Mutational analysis of an antibody Fv against a molybdopterin synthase subunit

The target was the molybdopterin synthase sulfur carrier subunit from Bacteroidota: MKSFKILTFGITREITGQSPLIFESDAANVSELKSALMQQFPALKDLKSLAISVNQQYAEDFDKLETKDEIALIPPVAGG

The starting antibody Fv, numbered sequentially along each chain, was: VH: EVTLKESGPALVKPTQTLTLTCTFSGFLLKHEYESVGWIRQPPGKALEWLANIDGKDEKVYNPSLKNRLTISKDTSKNQVVLTMTNMDPVDTATYYCAREIYYAFSVWGQGTMVTVSS VL: DIQMTQSPSSLSASVGDRVTITCLASEDISGYLAWYQQKPGKAPKLLIYAADILQSGVPSRFSGSGSGTDYTLTISSLQPEDFATYYCQQSYNLPITFGGGTKVEIK

Here is the predicted structure of the unmutated complex.
Amino acid sequence: MKSFKILTFGITREITGQSPLIFESDAANVSELKSALMQQFPALKDLKSLAISVNQQYAEDFDKLETKDEIALIPPVAGG
Amino acid sequence: EVTLKESGPALVKPTQTLTLTCTFSGFLLKHEYESVGWIRQPPGKALEWLANIDGKDEKVYNPSLKNRLTISKDTSKNQVVLTMTNMDPVDTATYYCAREIYYAFSVWGQGTMVTVSS
Amino acid sequence: DIQMTQSPSSLSASVGDRVTITCLASEDISGYLAWYQQKPGKAPKLLIYAADILQSGVPSRFSGSGSGTDYTLTISSLQPEDFATYYCQQSYNLPITFGGGTKVEIK
Repeated sequence: MKSFKILTFGITREITGQSPLIFESDAANVSELKSALMQQFPALKDLKSLAISVNQQYAEDFDKLETKDEIALIPPVAGG
Repeated sequence: EVTLKESGPALVKPTQTLTLTCTFSGFLLKHEYESVGWIRQPPGKALEWLANIDGKDEKVYNPSLKNRLTISKDTSKNQVVLTMTNMDPVDTATYYCAREIYYAFSVWGQGTMVTVSS
Repeated sequence: DIQMTQSPSSLSASVGDRVTITCLASEDISGYLAWYQQKPGKAPKLLIYAADILQSGVPSRFSGSGSGTDYTLTISSLQPEDFATYYCQQSYNLPITFGGGTKVEIK
């Protein structure tokens, strides 16, 4: 079980209730972390998009994660 | 490491078209959550946003300048290009390109001063 | 368009002072607010994003706060290298807009 520190913004901050979010998970990559987050916070599934950023770079689903990483949970653009 | 650098002419005559190129490295512009934007600053004045382009080629422009601006990208060269038509002395400014992430411009180029005069 | 009003437009303070700069949005921007520092002849540097998150490498004496329409940048103990112009920026709605800037001069 790893402890991830996840920055949240706008609607993702509202859904998770905090920023930074301290999230315990065995996730090894971005795809697994997204799935774990959506299971814990089902309202995230209702967003039209959800992206993970790692160390200020948008990440791909198979990118590996470490607990030292700066992880951000990026909502859809708020307005337009 | 993310870097951006502006290039283009330092002097443009009124009515001419300005073309600026932003060459960047350290990231790939491929996601809709990643953007490169252009911001200008007249000497001694505030910052003004001009345009953004994202990794999916979605383009947004400052509506006050929309008819004068065109933004495009060349992903094979890691470049973003801004074209601004009908330049006027009031458009004299330092022009910056910057990477937008987390809904903020996290890394800026050094800027390029563009003077518009006869 | 969302108007961003910064106050004060300028201030003078001594090294060690606590400095507060405010930014008012013309409508709720839900924390989609950034703060930048700009020194003469240099590009702006991001200090704070999402209203209160400190950018990596920025000294901890800088902090942001606020919600809705009212936002604040605080420098807890002003240093000589902090004299600069500070800008806020909203990215809640297009067009992206900046505040008019606050010039901080050190006595």

All structures and outcomes reported here were computed from a model and, although plausible, were not tested experimentally.

The first mutant carried heavy Y33K, in CDR-H1, where the tyrosine had rested against target A51 and Y58 and made a backbone hydrogen bond to the latter. Predicted affinity was higher, and this mutant became the baseline. The lysine still touched both residues, but also reached target S49 and I74 and formed hydrogen bonds to S49 and the P75 backbone. Its flexible chain probably let it cross this nonpolar patch and bring an amino group to acceptors that the tyrosine had left unused.

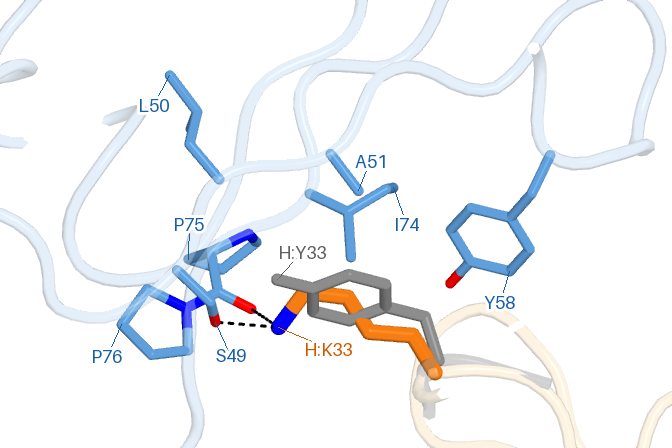
Heavy Y33K is shown with the old side chain in gray, the new one in orange, and target residues including S49, Y58, I74 and P75 in blue. Each close-up shows one of several predicted models, with close polar atoms joined by dashes; only those that persist from model to model count as bonds in the text.

Heavy V60Y altered a CDR-H2 residue with no persistent target contact. The mutation was predicted to be tolerated, without benefit, and was not kept. The tyrosine found no partner either, and heavy K33 lost its packing against target S49 at no apparent cost.

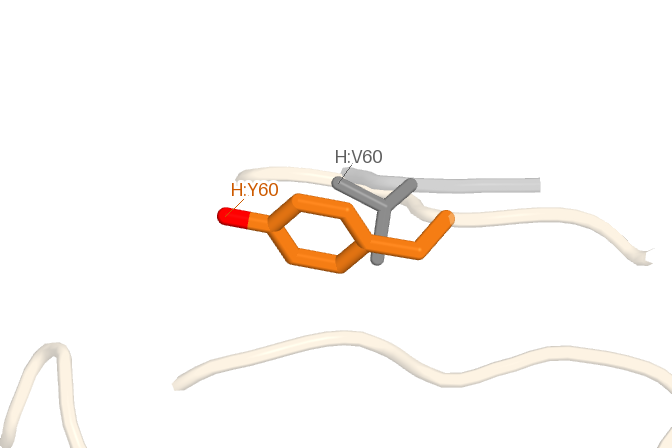
Heavy V60Y is shown with no target residue close enough to draw.

Heavy E100K reversed the charge of a CDR-H3 residue that had not consistently touched the target. Predicted affinity was essentially unchanged, and the baseline stood. The lysine hydrogen-bonded to the backbone of target G80 and light L94 met target G79, while light Y92 left target A78. These exchanges along the presumably flexible C-terminal tail may have cancelled out.

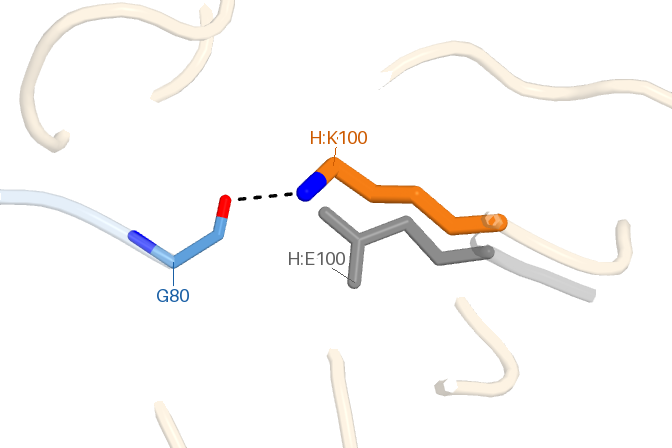
Heavy E100K is shown beside target G80.

Heavy Y103V replaced a CDR-H3 tyrosine that lay against target F9, I74, P75 and V77 and hydrogen-bonded to the P75 backbone. This mutant was expected to be a weaker binder and was set aside. The valine reached only target V77, and light Y92 lost target A78, although light I53 gained contact with target F9. The short side chain probably left too much of the hydrophobic surface uncovered.

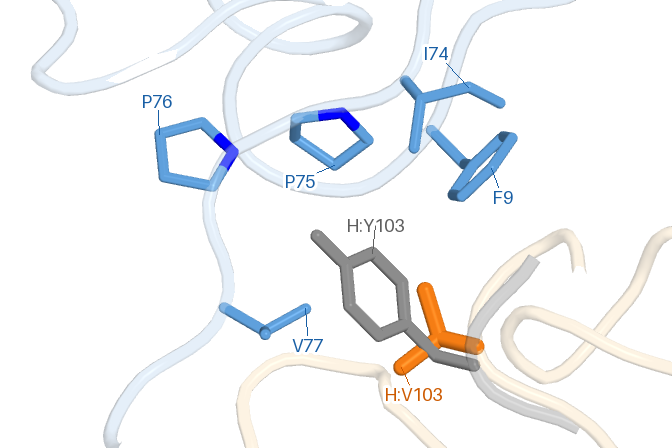
Heavy Y103V is shown with target F9, I74, P75, P76 and V77.

The next mutant combined heavy I101F, heavy Y103I and light S91N. Heavy I101 had touched target Q56 and Y58, heavy Y103 had made the contacts just described, and light S91 had grazed target V77. The combination was predicted to be advantageous, and all three mutations entered the baseline. Heavy F101 added target S53 and I74 to the earlier contacts, whereas heavy I103 only brushed target V77 and light N91 had no lasting partner. Heavy Y102 gave up target S53 for packing on P75 and a backbone hydrogen bond to Y58, and light Y49 met target F9. The larger ring at heavy 101 may have offset the loss of the ring at 103, but no mutation could be credited separately.

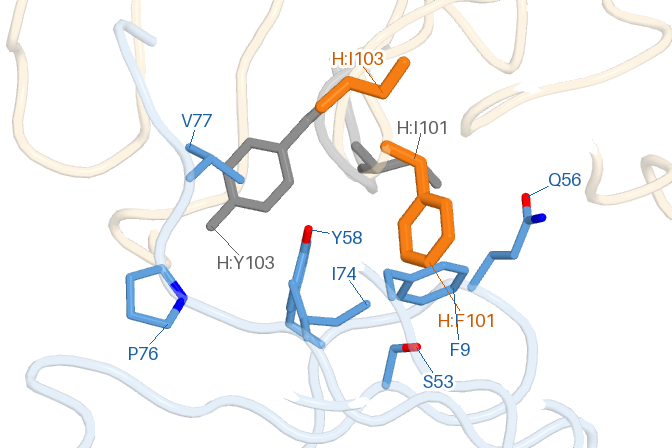
Heavy I101F and Y103I are shown with target residues including S53, Q56, Y58, I74 and V77.

Heavy G26H, H31I and R99L were then introduced together. The glycine backbone had hydrogen-bonded to target Q57, the histidine had leaned on target Y58, and the arginine had hydrogen-bonded to the backbone of target Q56. Predicted affinity was much lower, so the baseline was retained. None of the new residues held a contact, and the Fv shifted, with heavy K33 leaving target S49, A51 and Y58 for a salt bridge to target E60. The original residues probably helped, as a group, to align the heavy chain on the target.

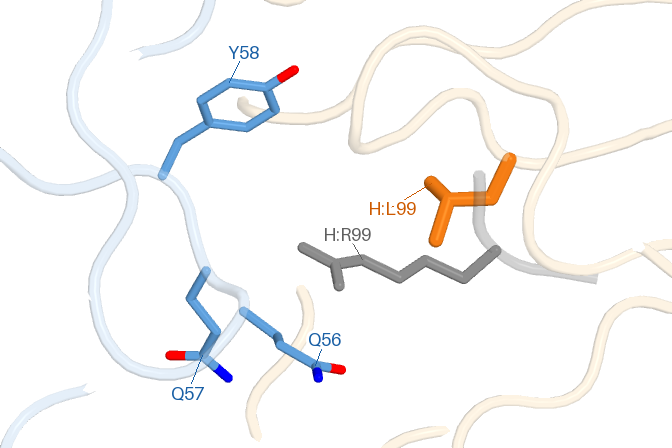
Heavy R99L is shown with target Q56, Q57 and Y58.

Light D52Q neutralized a CDR-L2 aspartate that formed a salt bridge with target R13. It was predicted to be severely damaging and was discarded. The glutamine still hydrogen-bonded to the arginine, but the pose moved, separating heavy F101 from target I74 and breaking the backbone hydrogen bonds of heavy G26 and Y102. The charge pair appeared to anchor the Fv in a way that a neutral hydrogen bond could not.

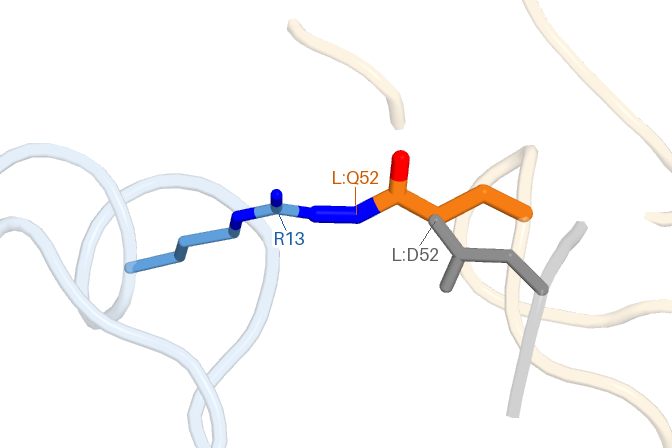
Light D52Q is shown beside target R13.

Another mutant brought together heavy G26H, K33H and F101H. In the baseline, the glycine bonded to target Q57, the lysine engaged target S49, A51, Y58, I74 and P75, and the phenylalanine covered target S53, Q56, Y58 and I74. A weaker binder was expected, and the mutations were dropped. In a shifted pose, heavy H33 kept most of the lysine's partners but not target P75, heavy H101 touched only target Y58, and heavy R99 lost its hydrogen bond. A smaller, more polar ring at heavy 101 was one plausible cause, though its effect was not isolated.

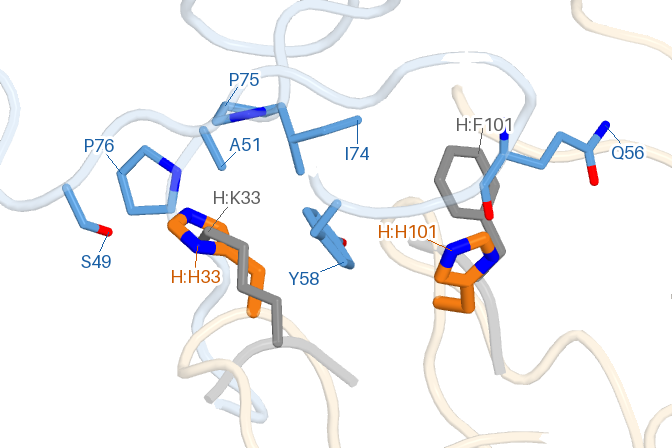
Heavy K33H and F101H are shown with target residues including S49, Q56, Y58, I74 and P75.

Heavy Y102V changed the CDR-H3 tyrosine that lay across target F9, I74, P75 and V77 and made a backbone hydrogen bond to target Y58. Predicted affinity fell sharply, and the tyrosine was kept. The valine retained only target F9 and I74, and the neighbouring heavy F101 lost its own contact with I74. A small branched side chain seemed unable to span this broad nonpolar surface.

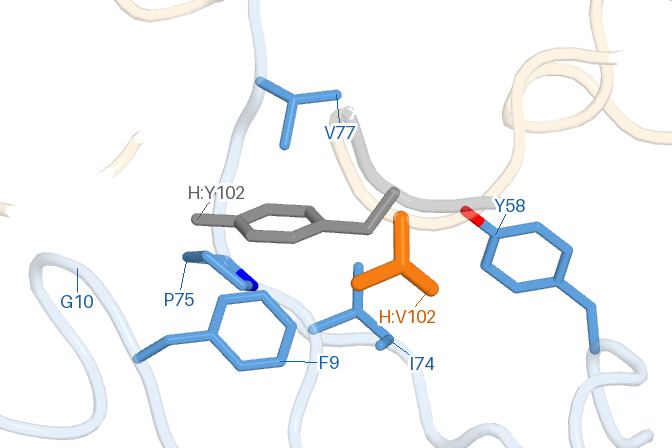
Heavy Y102V is shown with target F9, G10, Y58, I74, P75 and V77.

Light S30D placed a negative charge at a CDR-L1 position that had no regular partner on the target. The mutant was expected to bind about as well as the baseline and was not adopted. The aspartate likewise made no stable contact, which probably explained the neutral result.

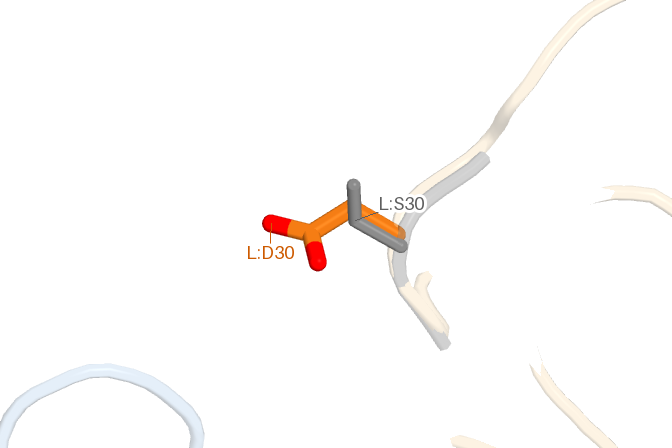
Light S30D is shown with no target residue within drawing distance.

Light I53T exchanged a CDR-L2 isoleucine resting on target F9 for a smaller, more polar residue. The mutant was expected to be a stronger binder and became the new baseline. The threonine stayed on target F9, and heavy K33 regained its packing against target S49. Because that packing had earlier been lost without evident cost, the contacts did not clearly explain the gain.

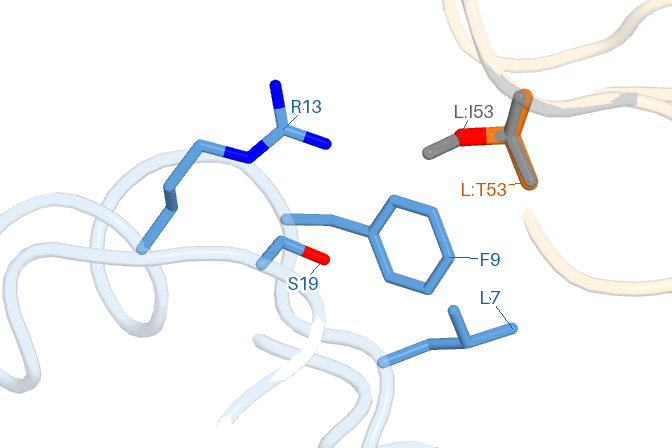
Light I53T is shown with target L7, F9, R13 and S19.

Light Q55E converted a CDR-L2 amide that hydrogen-bonded to target Q56 into a carboxylate. Predicted affinity was lower, and the glutamine stayed. The glutamate also bonded to target Q56, so the contacts offered no explanation. One possibility was the cost of partly burying a charge against a neutral partner.

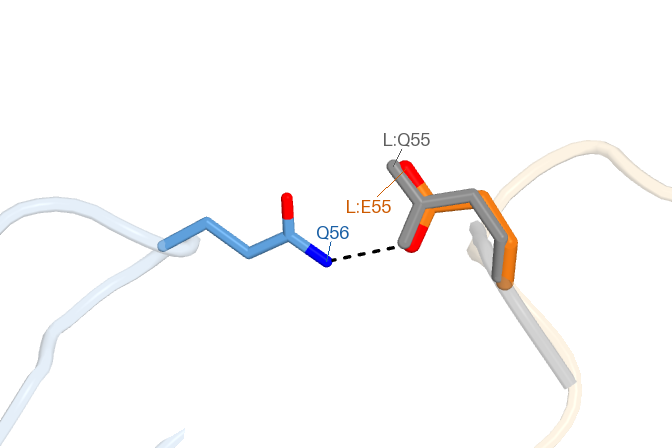
Light Q55E is shown beside target Q56.

Heavy V60Y was tested again on the updated baseline, in which the valine still lacked a consistent contact. Predicted affinity remained about level, and the mutation was not carried forward. The tyrosine again did not engage the target, suggesting that this position lay outside the working interface.

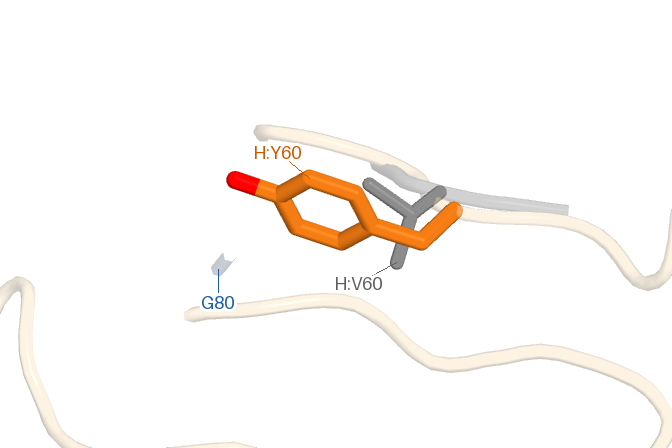
Heavy V60Y is shown with target G80.

Light N93G removed a CDR-L3 side chain that had no sustained contact with the target. It was predicted to be tolerated but brought no gain, leaving the baseline as it was. The glycine was similarly uninvolved, and any added loop flexibility appeared to matter little.

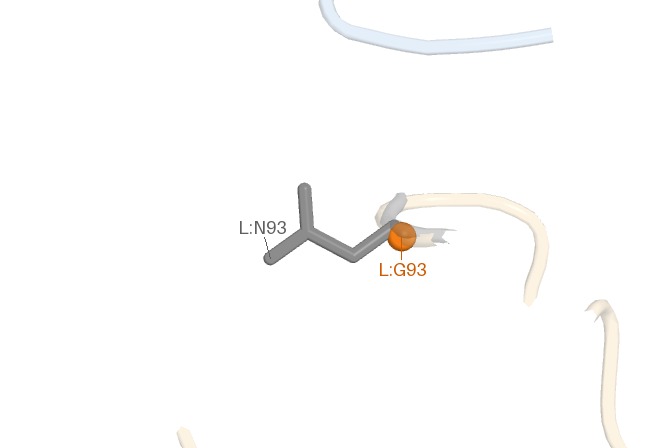
Light N93G is shown with no target residue near enough to include.

Heavy F101I was next combined with light G31W and N91G. The phenylalanine had covered target S53, Q56, Y58 and I74, while neither light-chain residue had a regular contact. This mutant was expected to be a far weaker binder and was rejected. Heavy I101 reached only target Y58, light W31 lay against target R13, and light G91 remained free. The pose shifted, and heavy G26 and R99 lost their hydrogen bonds. Reduced packing at heavy 101, new bulk beside target R13, or a loosened CDR-L3 could each have contributed.

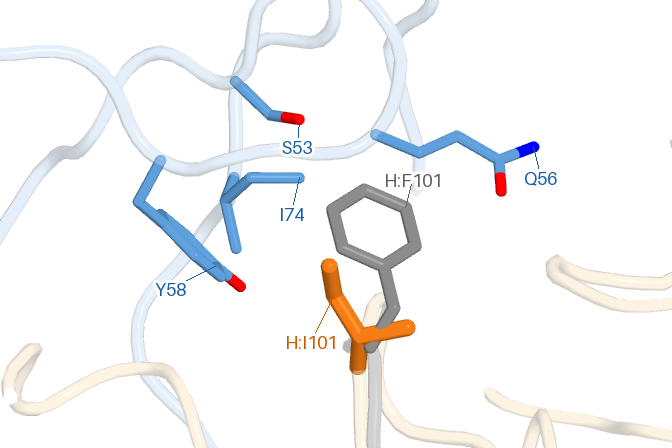
Heavy F101I is shown with target S53, Q56, Y58 and I74.

A further mutant carried heavy Y102H with light N91W and Y92R. Heavy Y102 had spanned target F9, I74, P75 and V77, light N91 had been unengaged, and light Y92 had rested on target A78. The set was predicted to be highly damaging and was not retained. In an altered pose, the histidine kept target F9 and I74 and gained A72 and a hydrogen bond to S53, but lost P75 and V77. Light W91 met target V77, while light R92 scarcely reached target A78. The new contacts apparently did not make up for those of the two tyrosines, although the individual effects were unresolved.

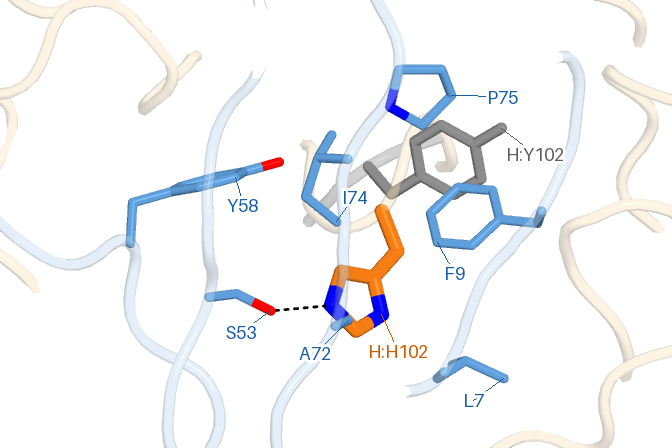
Heavy Y102H is shown with target residues including F9, S53, Y58, A72, I74 and P75.

Heavy K33Y and F101L were introduced alongside light L94Y. The lysine had hydrogen-bonded to target S49 and P75 while lying against A51, Y58 and I74, the phenylalanine had covered target S53, Q56, Y58 and I74, and light L94 had no enduring contact. Predicted affinity was far lower, and the baseline was left unchanged. The Fv could not be placed reliably on the target, so no new contacts could be assigned. Disturbing two central heavy-chain positions at once was a plausible but unconfirmed cause.

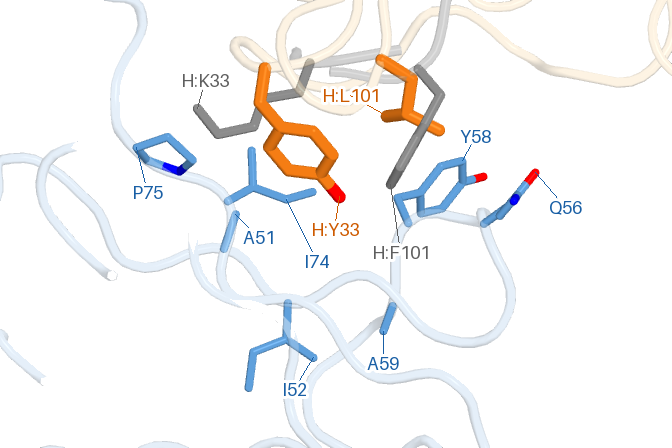
Heavy K33Y and F101L are shown with target residues including A51, Q56, Y58, I74 and P75.

The best design overall therefore carried heavy Y33K, I101F and Y103I with light I53T and S91N. Its interface was modelled with confidence, and it was expected to be a much stronger binder than the starting Fv. Its sequence was: VH: EVTLKESGPALVKPTQTLTLTCTFSGFLLKHEKESVGWIRQPPGKALEWLANIDGKDEKVYNPSLKNRLTISKDTSKNQVVLTMTNMDPVDTATYYCAREFYIAFSVWGQGTMVTVSS VL: DIQMTQSPSSLSASVGDRVTITCLASEDISGYLAWYQQKPGKAPKLLIYAADTLQSGVPSRFSGSGSGTDYTLTISSLQPEDFATYYCQQNYNLPITFGGGTKVEIK

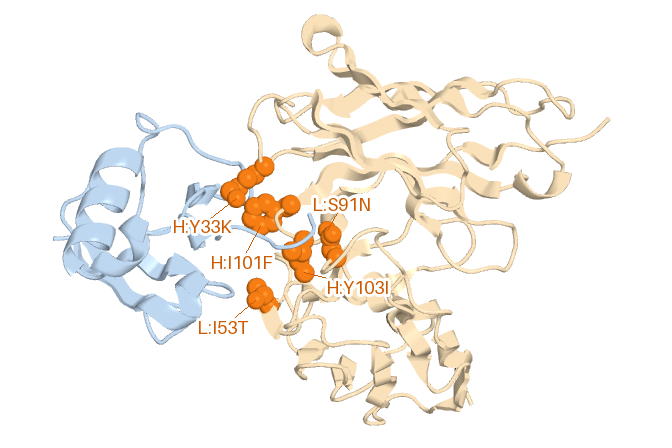
The whole final complex is shown with the target in pale blue, the binder in pale orange, and the side chains that differ from the start as orange spheres.

Taken together, the predictions favored an interface centred on heavy positions 33, 101 and 102. At heavy 33 they preferred lysine to tyrosine, probably because it could both pack along target A51, Y58 and I74 and donate hydrogen bonds to target S49 and P75. At heavy 101 and 102 they favored large aromatic rings, with phenylalanine over target S53, Q56, Y58 and I74 and tyrosine over target F9, I74, P75 and V77, although the evidence for 101 came only from combined mutations. On the light chain they favored an acidic residue at 52 opposite target R13, threonine over isoleucine at 53 beside target F9, and a neutral amide at 55 facing target Q56. Heavy G26, H31 and R99 appeared to support this core along target Q56 to Y58.

The predictions disfavored neutralizing light D52, making light 55 acidic, shrinking heavy Y102, or replacing the supporting heavy-chain residues together. Losing the ring at heavy 103 was accommodated only in a combination that included phenylalanine at heavy 101. Mutations at the peripheral positions heavy 60 and 100 and light 30 and 93 were predicted to be tolerated but offered no advantage.